Fitting a nanobody to a DUF4258 protein

How does a binder grip a surface where tyrosines and an isoleucine lie among arginines and lysines? Such a site offers both nonpolar packing and charge pairing, but every polar group that is buried must be compensated for the water it loses. That was the problem posed by the strands and loops of our target, a DUF4258 domain-containing protein from Actinomycetes.

The target sequence: MPRKITIHGEERLRQRGITREDVESALNRPHRVKPGQLGSKWVYGYDTEGRILKVCISTNDENTVITAARPDSN

The starting nanobody: QVQLVESGGGLVQAGGSLRLSCTASGRTFSTYDMAWFRQAPGKERDRVSAIASNSGITWYHDSVKGRFTISRDNAKNTVYLQMNSLKPEDTAVYYCAAIELDPYDDDKLSYYWGQGTQVTVSS

A model of the two together, with the target as the first chain:
Amino acid sequence: MPRKITIHGEERLRQRGITREDVESALNRPHRVKPGQLGSKWVYGYDTEGRILKVCISTNDENTVITAARPDSN
Amino acid sequence: QVQLVESGGGLVQAGGSLRLSCTASGRTFSTYDMAWFRQAPGKERDRVSAIASNSGITWYHDSVKGRFTISRDNAKNTVYLQMNSLKPEDTAVYYCAAIELDPYDDDKLSYYWGQGTQVTVSS
Repeated sequence: MPRKITIHGEERLRQRGITREDVESALNRPHRVKPGQLGSKWVYGYDTEGRILKVCISTNDENTVITAARPDSN
Repeated sequence: QVQLVESGGGLVQAGGSLRLSCTASGRTFSTYDMAWFRQAPGKERDRVSAIASNSGITWYHDSVKGRFTISRDNAKNTVYLQMNSLKPEDTAVYYCAAIELDPYDDDKLSYYWGQGTQVTVSS
């Protein structure tokens, strides 16, 4: 099953120029995990261009992507 | 703050190999993601390869996959780029970068750069 992205997450990814392929790249080879808000965690990895990407996923359903961002997007 | 010094560049014929090294000052080398970039004349600086501090997970630009290998030795404060099957298109100044995720703000990165080392691949 492909990973699900919430409706709100879809809008944020679009606004930030983050593709589904970027999210998959990071989640398939994760290199850091940090706690998120209740029911979520942040998974860090490389996007398709080798930039660090952090992806928020549900801890109850790790196939559900809540949002993503790049730490160097000041 | 970290200082980075690259070495290992030079002139090599196509099909040859070079190994670049980048040595960092300071006690915190093991906490940095490390990366290699390159810049050819008149072009932007491009990402070549990266290696994560925590997991050692690597990333490679498609143009170098299968030919280049990034590795790190935390005991020597050193990251390497083994470059095999070199092509004239690989000619560039190669830069080492250390990448620090701000310990207090997960939305900030700091990049620290070496001075670069020239790699020239002749036909």

All structures and outcomes here were computed predictions, with nothing measured. Numbering runs sequentially along each chain and follows no antibody scheme.

In the starting model, the binder's Asp33, Ala50, Ala52 and Trp59 gathered around target Tyr46. From CDR3, Leu101 and Leu109 covered target Tyr44, Ile52 and Pro71, while Asp106 and Asp107 formed salt bridges with target Lys34 and Lys54. A script made each candidate by mutating the best binder so far, which we call the parent.

1. Ile51 to Asp, Ser55 to Arg and Thr58 to Ile, all in CDR2, came out far behind in the prediction. In the parent, Ile51 and Thr58 grazed target Tyr46, and Ser55 rested on target His31. The candidate could not be placed reliably, so no new contacts were available to explain the loss.

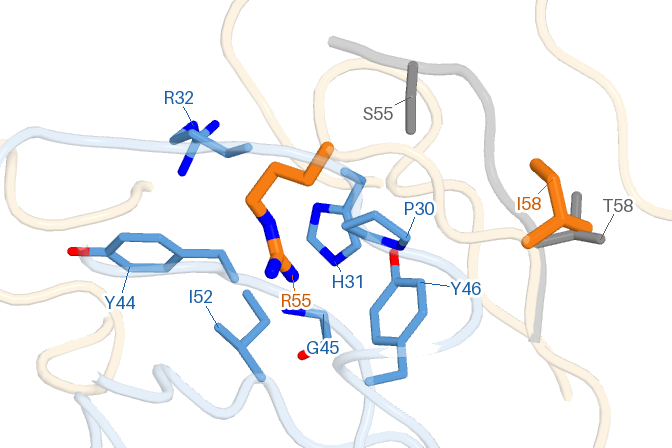
Ser55 to Arg and Thr58 to Ile are laid onto the parent's pose near target His31 and Tyr46, with old side chains gray, new ones orange and target residues blue. These views use one predicted model apiece and draw its polar contacts as dashes; the text counts only contacts that most of the models share.

2. With Ser55 to Gln in CDR2, plus Leu101 to Glu and Leu109 to Tyr in CDR3, predicted binding was weaker. Position 101 traded packing on target Tyr44 and Pro71 for a salt bridge to target Lys34, while Tyr109 still covered target Ile52 and Pro71. Gln55 only brushed target His31, and binder Asn54 lost its hydrogen bond to target Arg32. The new charge pair apparently did not repay these losses.

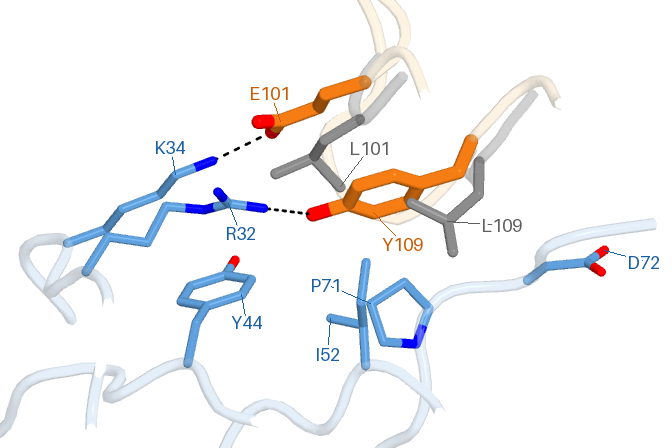
Leu109 to Tyr and Leu101 to Glu appear with target Lys34, Tyr44, Ile52 and Pro71.

3. Ala50 to Lys, Ile51 to Leu and Asn54 to Gln greatly reduced predicted binding, and no trustworthy complex emerged. Within CDR2, Ala50 had sat against target Tyr46, and Asn54 had bonded to target Arg32. A long, charged lysine may not have fitted where a methyl group did, although it was not tested alone.

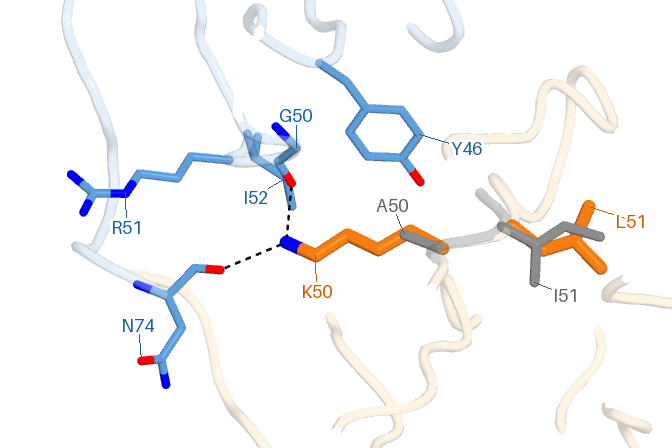
Ala50 to Lys and Ile51 to Leu are shown with target Tyr46, Gly50 and Arg51.

4. Ser55 to Gly, paired with Ile99 to Val in CDR3, fell far behind in the prediction, with no dependable pose. Both mutations trimmed side chains, one lying on target His31 and the other scarcely reaching target Ile52. Such modest contacts did not explain so large a drop.

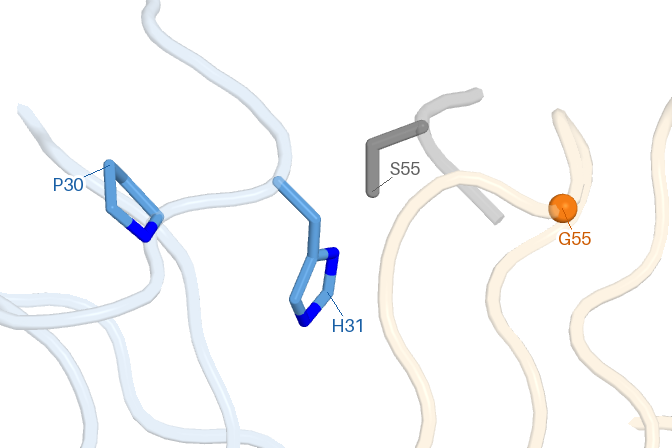
Ser55 to Gly is overlaid on the parent's pose beside target Pro30 and His31.

5. After Leu101 to Trp and Asp107 to Arg, predicted binding was reduced. The tryptophan kept the leucine's partners and added target Ile52. Arg107 made a backbone hydrogen bond with target Asp72 but gave up the salt bridge to target Lys54, and binder Asn54 switched from target Arg32 to the backbone of target His31. Positive charge near that lysine may have outweighed the extra packing.

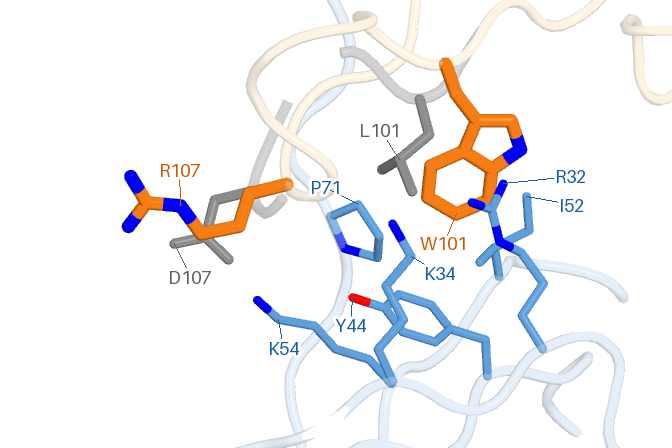
Leu101 to Trp and Asp107 to Arg appear among target Tyr44, Ile52, Lys54 and Pro71.

6. Ile57 to Val in CDR2 and Asp106 to Pro in CDR3 came out ahead in the prediction, and both were carried forward. Valine lay against target Arg29 and His31, just as isoleucine had. Proline gave up the salt bridge to target Lys34 and only skimmed the surface, while binder Asn54 lost its bond to target Arg32. The contacts did not explain the gain, but both lost interactions were evidently dispensable.

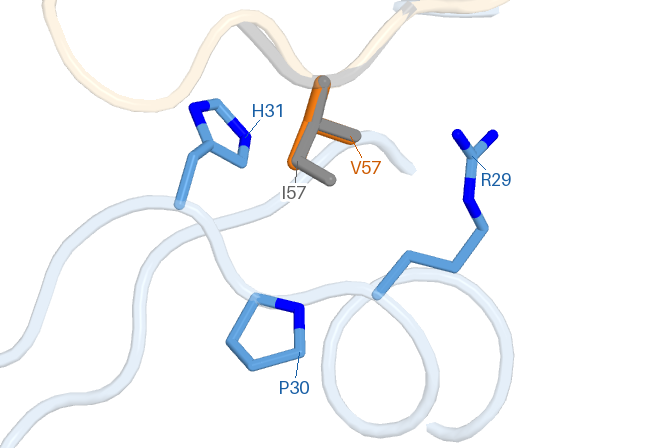
Ile57 to Val is shown beside target Arg29, Pro30 and His31.

7. Ser55 to Glu, Asp107 to Asn and Leu109 to Gln left predicted binding essentially unchanged, so the parent stayed. Glu55 let go of target His31, and Asn107 held target Lys54 by a hydrogen bond in place of a salt bridge. Gln109 lost target Ile52 but added hydrogen bonds to target Pro71, Ser73 and Asn74. Gains and losses may have cancelled.

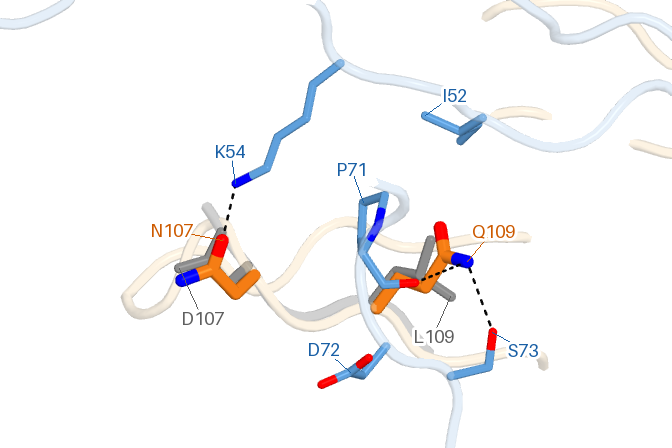
Leu109 to Gln and Asp107 to Asn appear with target Lys54, Pro71, Asp72 and Ser73.

8. With Ile51 to Thr, Ser53 to Gln and Leu109 to Thr, predicted binding was much weaker. Neither new CDR2 residue held a steady contact, so the bond from position 53 to target Arg32 disappeared. The shorter Thr109 no longer covered target Ile52 and Pro71, and binder Trp59 lost its bond to the backbone of target Thr48. Both loops seemed to have loosened.

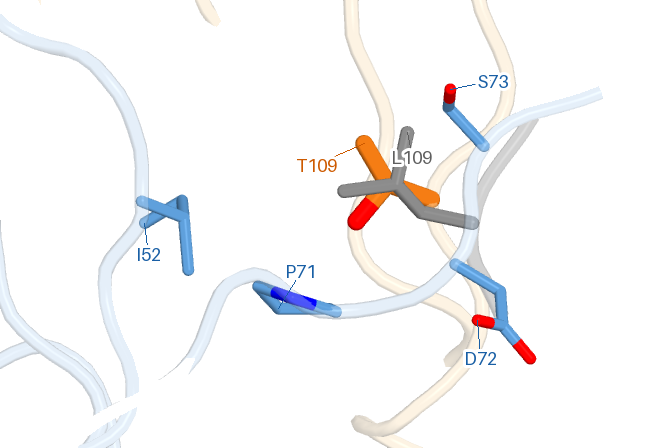
Leu109 to Thr is shown with target Ile52, Pro71, Asp72 and Ser73.

9. Asp33 to Thr in CDR1, with Val57 to Ile and Pro106 to Asp, finished far behind in the prediction and gave no reliable complex. In the parent, Asp33 had paired with target Arg32. The other two mutations simply restored starting residues, so Thr33 alone separated this candidate from the starting design. That implicated threonine in the lost pose, through either its branched shape or its lack of charge.

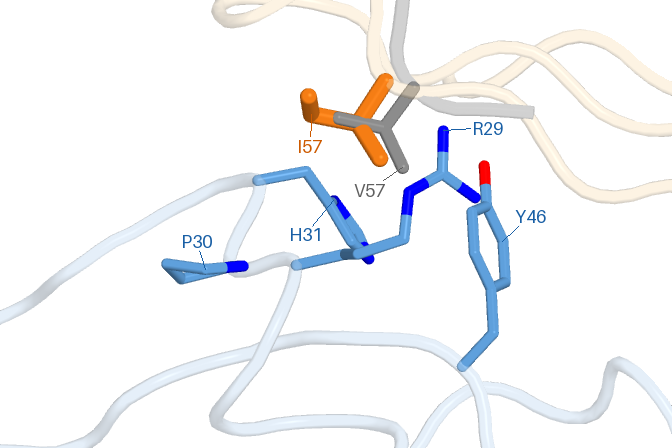
Val57 to Ile appears near target Arg29, His31 and Tyr46.

10. Ala52 to Val, Thr58 to Gln and Leu109 to Phe sharply reduced predicted binding and left the docking uncertain. Binder Ala52 had touched target His31 while its backbone bonded to target Tyr46, an approach perhaps too close for valine. The backbone bond from Thr58 to target Arg29 and the packing of Leu109 were also at stake.

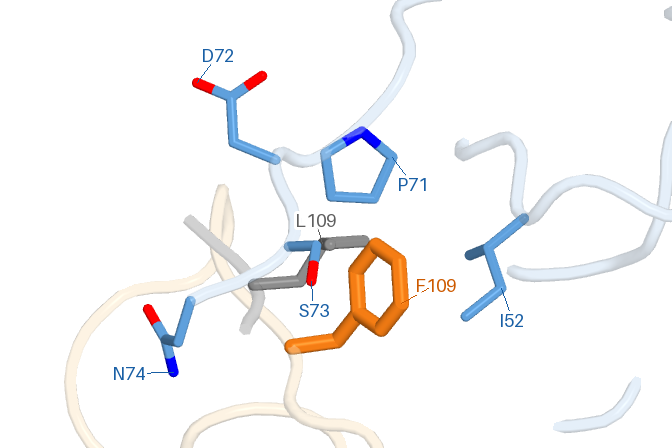
Leu109 to Phe is drawn with target Ile52 and Pro71 through Asn74.

11. With Asp33 to Ser, Pro106 to Gly and Asp107 to Asn, predicted binding was stronger, and this candidate became the parent. Ser33 exchanged the salt bridge to target Arg32 for packing on target His31 and Tyr46, plus a hydrogen bond to that tyrosine. The Gly106 backbone bonded to target Tyr44, while Asn107 lost its salt bridge but kept its backbone bond with target Asp72. CDR2 shed some contacts and gained a backbone bond from Ser53 to target His31. No single mutation could be credited, but position 33 clearly needed no charge here, suggesting that threonine's trouble had been shape.

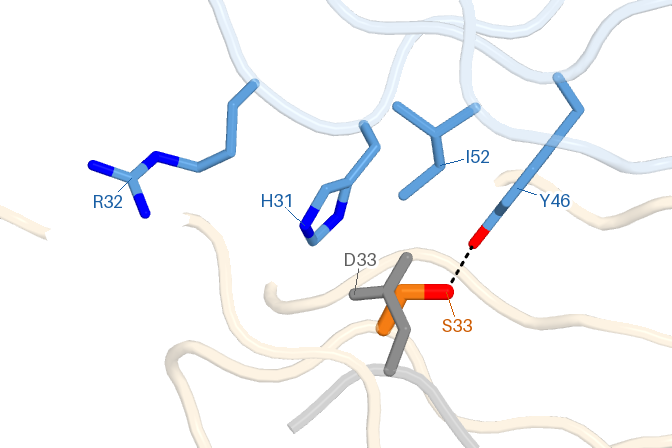
Asp33 to Ser is shown with target His31, Arg32 and Tyr46.

12. Ala52 to His, Asn107 to Trp and Leu109 to Gln put the candidate far behind in the prediction, without a credible pose. Gln109 had been tolerated in candidate 7, so suspicion fell on the two rings. Histidine may have crowded target His31 and Tyr46, or tryptophan may have disturbed the backbone pairing with target Asp72.

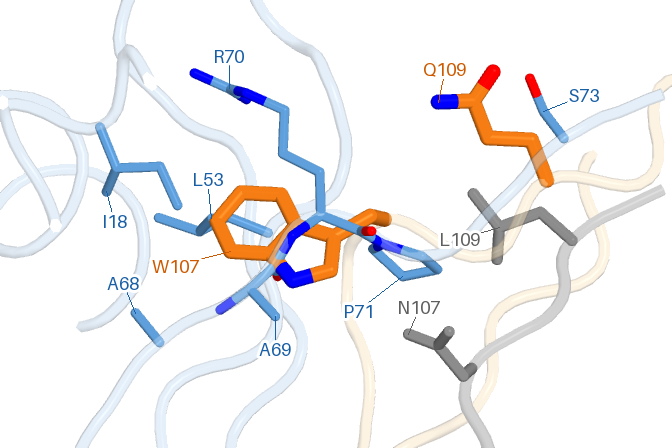
Leu109 to Gln and Asn107 to Trp are laid onto the parent's pose near target Arg70, Pro71 and Ser73.

13. Ala50 to Trp and Leu109 to Asn made predicted binding far weaker, and the binder found no convincing position. The largest side chain had replaced a methyl group facing target Tyr46, while a short amide had replaced the leucine on target Ile52 and Pro71. Crowding and lost nonpolar contact were both plausible causes.

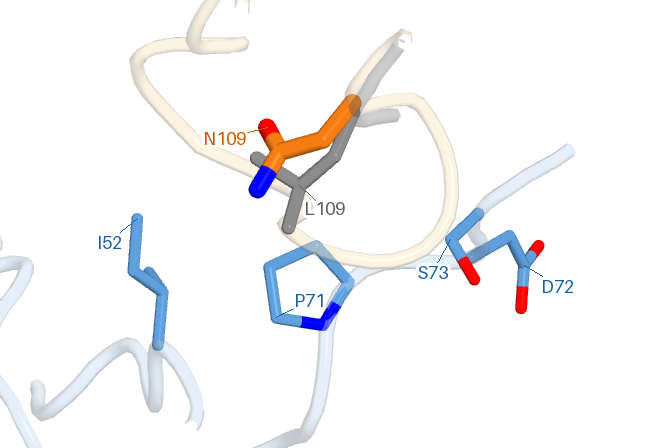
Leu109 to Asn is overlaid on the parent's pose beside target Ile52 and Pro71.

14. Following Ile99 to Tyr and Gly106 to Val, predicted binding was greatly reduced. Tyr99 made fuller contact with target Ile52, but Val106 lost the backbone bond to target Tyr44. Farther away, binder Ser33 and Ser53 lost contacts with target His31, and binder Ile51 lost a backbone bond to target Tyr46. Added bulk in CDR3 may have shifted the whole nanobody.

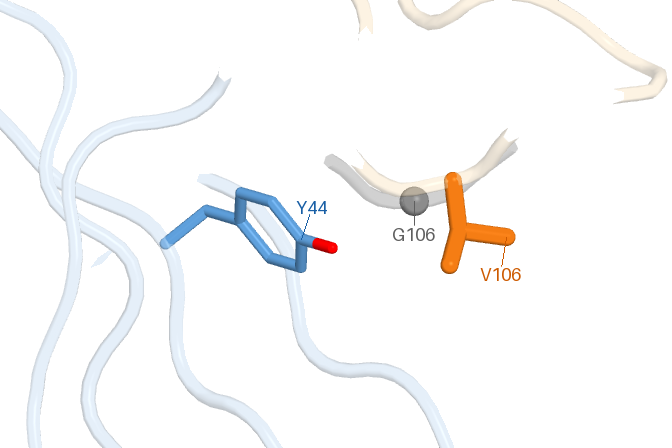
Gly106 to Val is shown next to target Tyr44.

15. Ser53 to His, with Lys108 to His in CDR3, came out far behind in the prediction, and the complex was poorly defined. Lys108 had hardly touched target Pro71 and Asp72, whereas the Ser53 backbone had bonded to target His31. That made position 53 the likelier cause, though an unproven one.

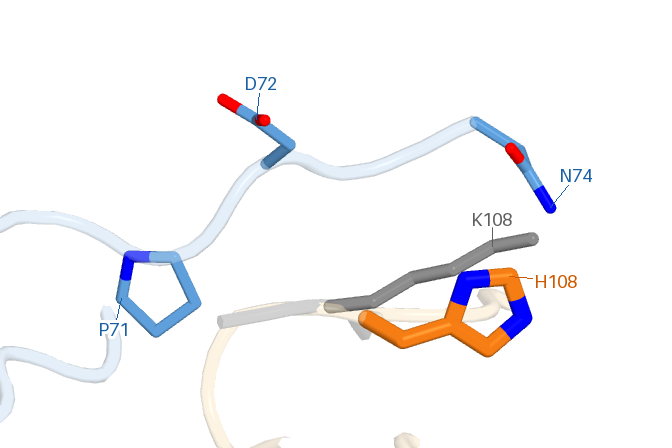
Lys108 to His is laid onto the parent's pose near target Pro71, Asp72 and Asn74.

16. Ala50 to Trp, Ile51 to Val and Leu109 to Tyr gave much weaker predicted binding and no secure pose. Tyr109 had still allowed docking in candidate 2. The more probable difficulty lay at target Tyr46, which had met both the Ala50 side chain and the Ile51 backbone.

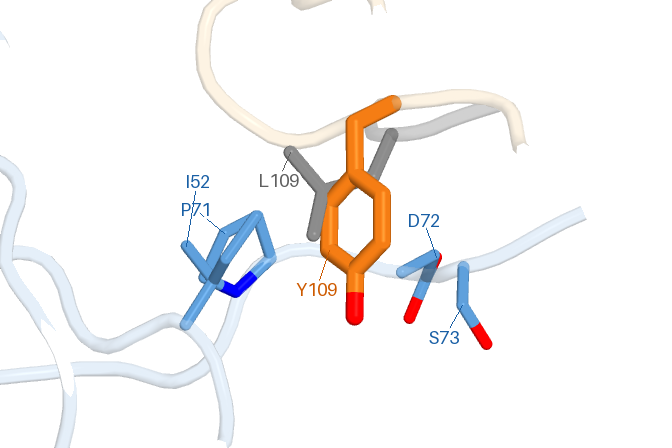
Leu109 to Tyr appears with target Ile52, Pro71, Asp72 and Ser73.

17. Asn54 to Ile and Ser55 to Glu, with Tyr104 to Arg in CDR3, improved predicted binding, and all three were kept. Asn54 had no stable partner in the parent, but isoleucine settled on the rings of target Pro30 and His31. Binder Ser53 added a hydrogen bond to the backbone of target His31, and binder Val57 reached target Tyr46. Neither Glu55 nor Arg104 made lasting contact, so the new nonpolar packing was the simplest explanation, although it was never isolated.

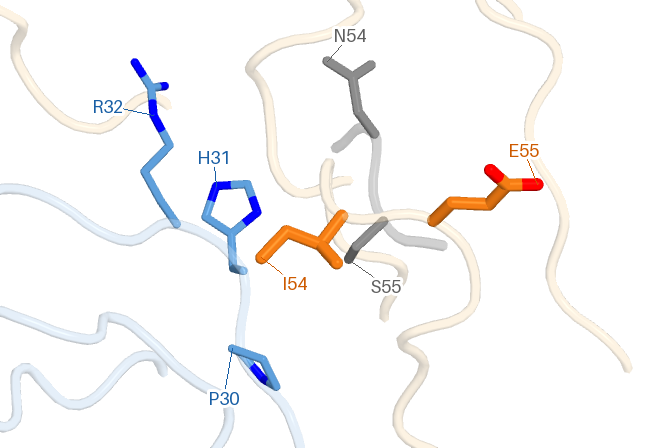
Asn54 to Ile and Ser55 to Glu are shown with target Pro30, His31 and Arg32.

18. Ser33 to Gln, Ala52 to Met and Ser53 to Lys landed far behind in the prediction, with no reliable arrangement of the two proteins. These three small residues had supplied close packing and hydrogen bonds around target His31 and Tyr46. Longer side chains probably prevented that approach.

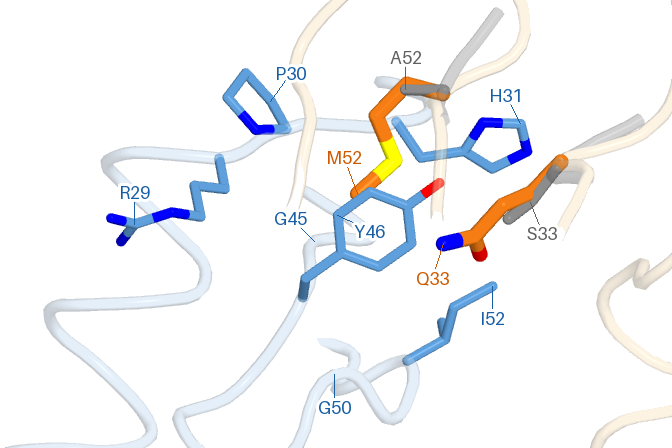
Ala52 to Met and Ser33 to Gln are overlaid on the parent's pose around target His31 and Tyr46.

The best design overall was candidate 17: QVQLVESGGGLVQAGGSLRLSCTASGRTFSTYSMAWFRQAPGKERDRVSAIASIEGVTWYHDSVKGRFTISRDNAKNTVYLQMNSLKPEDTAVYYCAAIELDPRDGNKLSYYWGQGTQVTVSS

It differed from the start by Asp33 to Ser, Asn54 to Ile, Ser55 to Glu, Ile57 to Val, Tyr104 to Arg, Asp106 to Gly and Asp107 to Asn. Its predicted binding was far stronger than the starting nanobody's, and its interface was modelled with confidence.

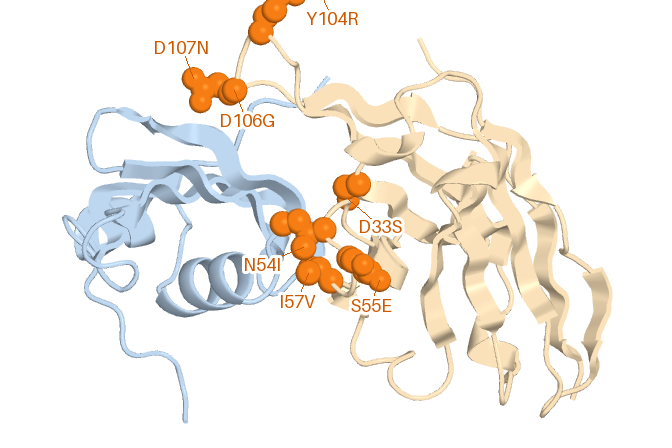
The whole final complex shows the target in pale blue and the binder in pale orange, with side chains that differ from the start as orange spheres.

So what did this target want from a binder? Around target His31 and Tyr46, the predictions favored small side chains and backbone hydrogen bonds, supplied by binder Ser33, Ala50, Ala52 and Ser53 and by the backbone of Ile51. Around that core they favored nonpolar packing, with binder Ile54, Val57 and Trp59 covering target Arg29 to His31 and the region from Tyr46 to Gly50.

In CDR3, they favored Leu101 against target Tyr44, with Gly106 offering its backbone to the same residue. Binder Leu109 lay on target Ile52 and Pro71, though glutamine was tolerated there in one combination. Neutral Asn107 sufficed to bond with target Lys54 and Asp72, and neither starting salt bridge had to be retained.

The main thing to avoid was added bulk at binder positions 33, 50, 52 and 53. Every candidate that replaced binder Ile51, Ile99 or Leu101 also fell behind. Those mutations came in groups, so these were patterns more than single-residue rules, but on this charged surface the predictions favored a close fit over additional charge pairs.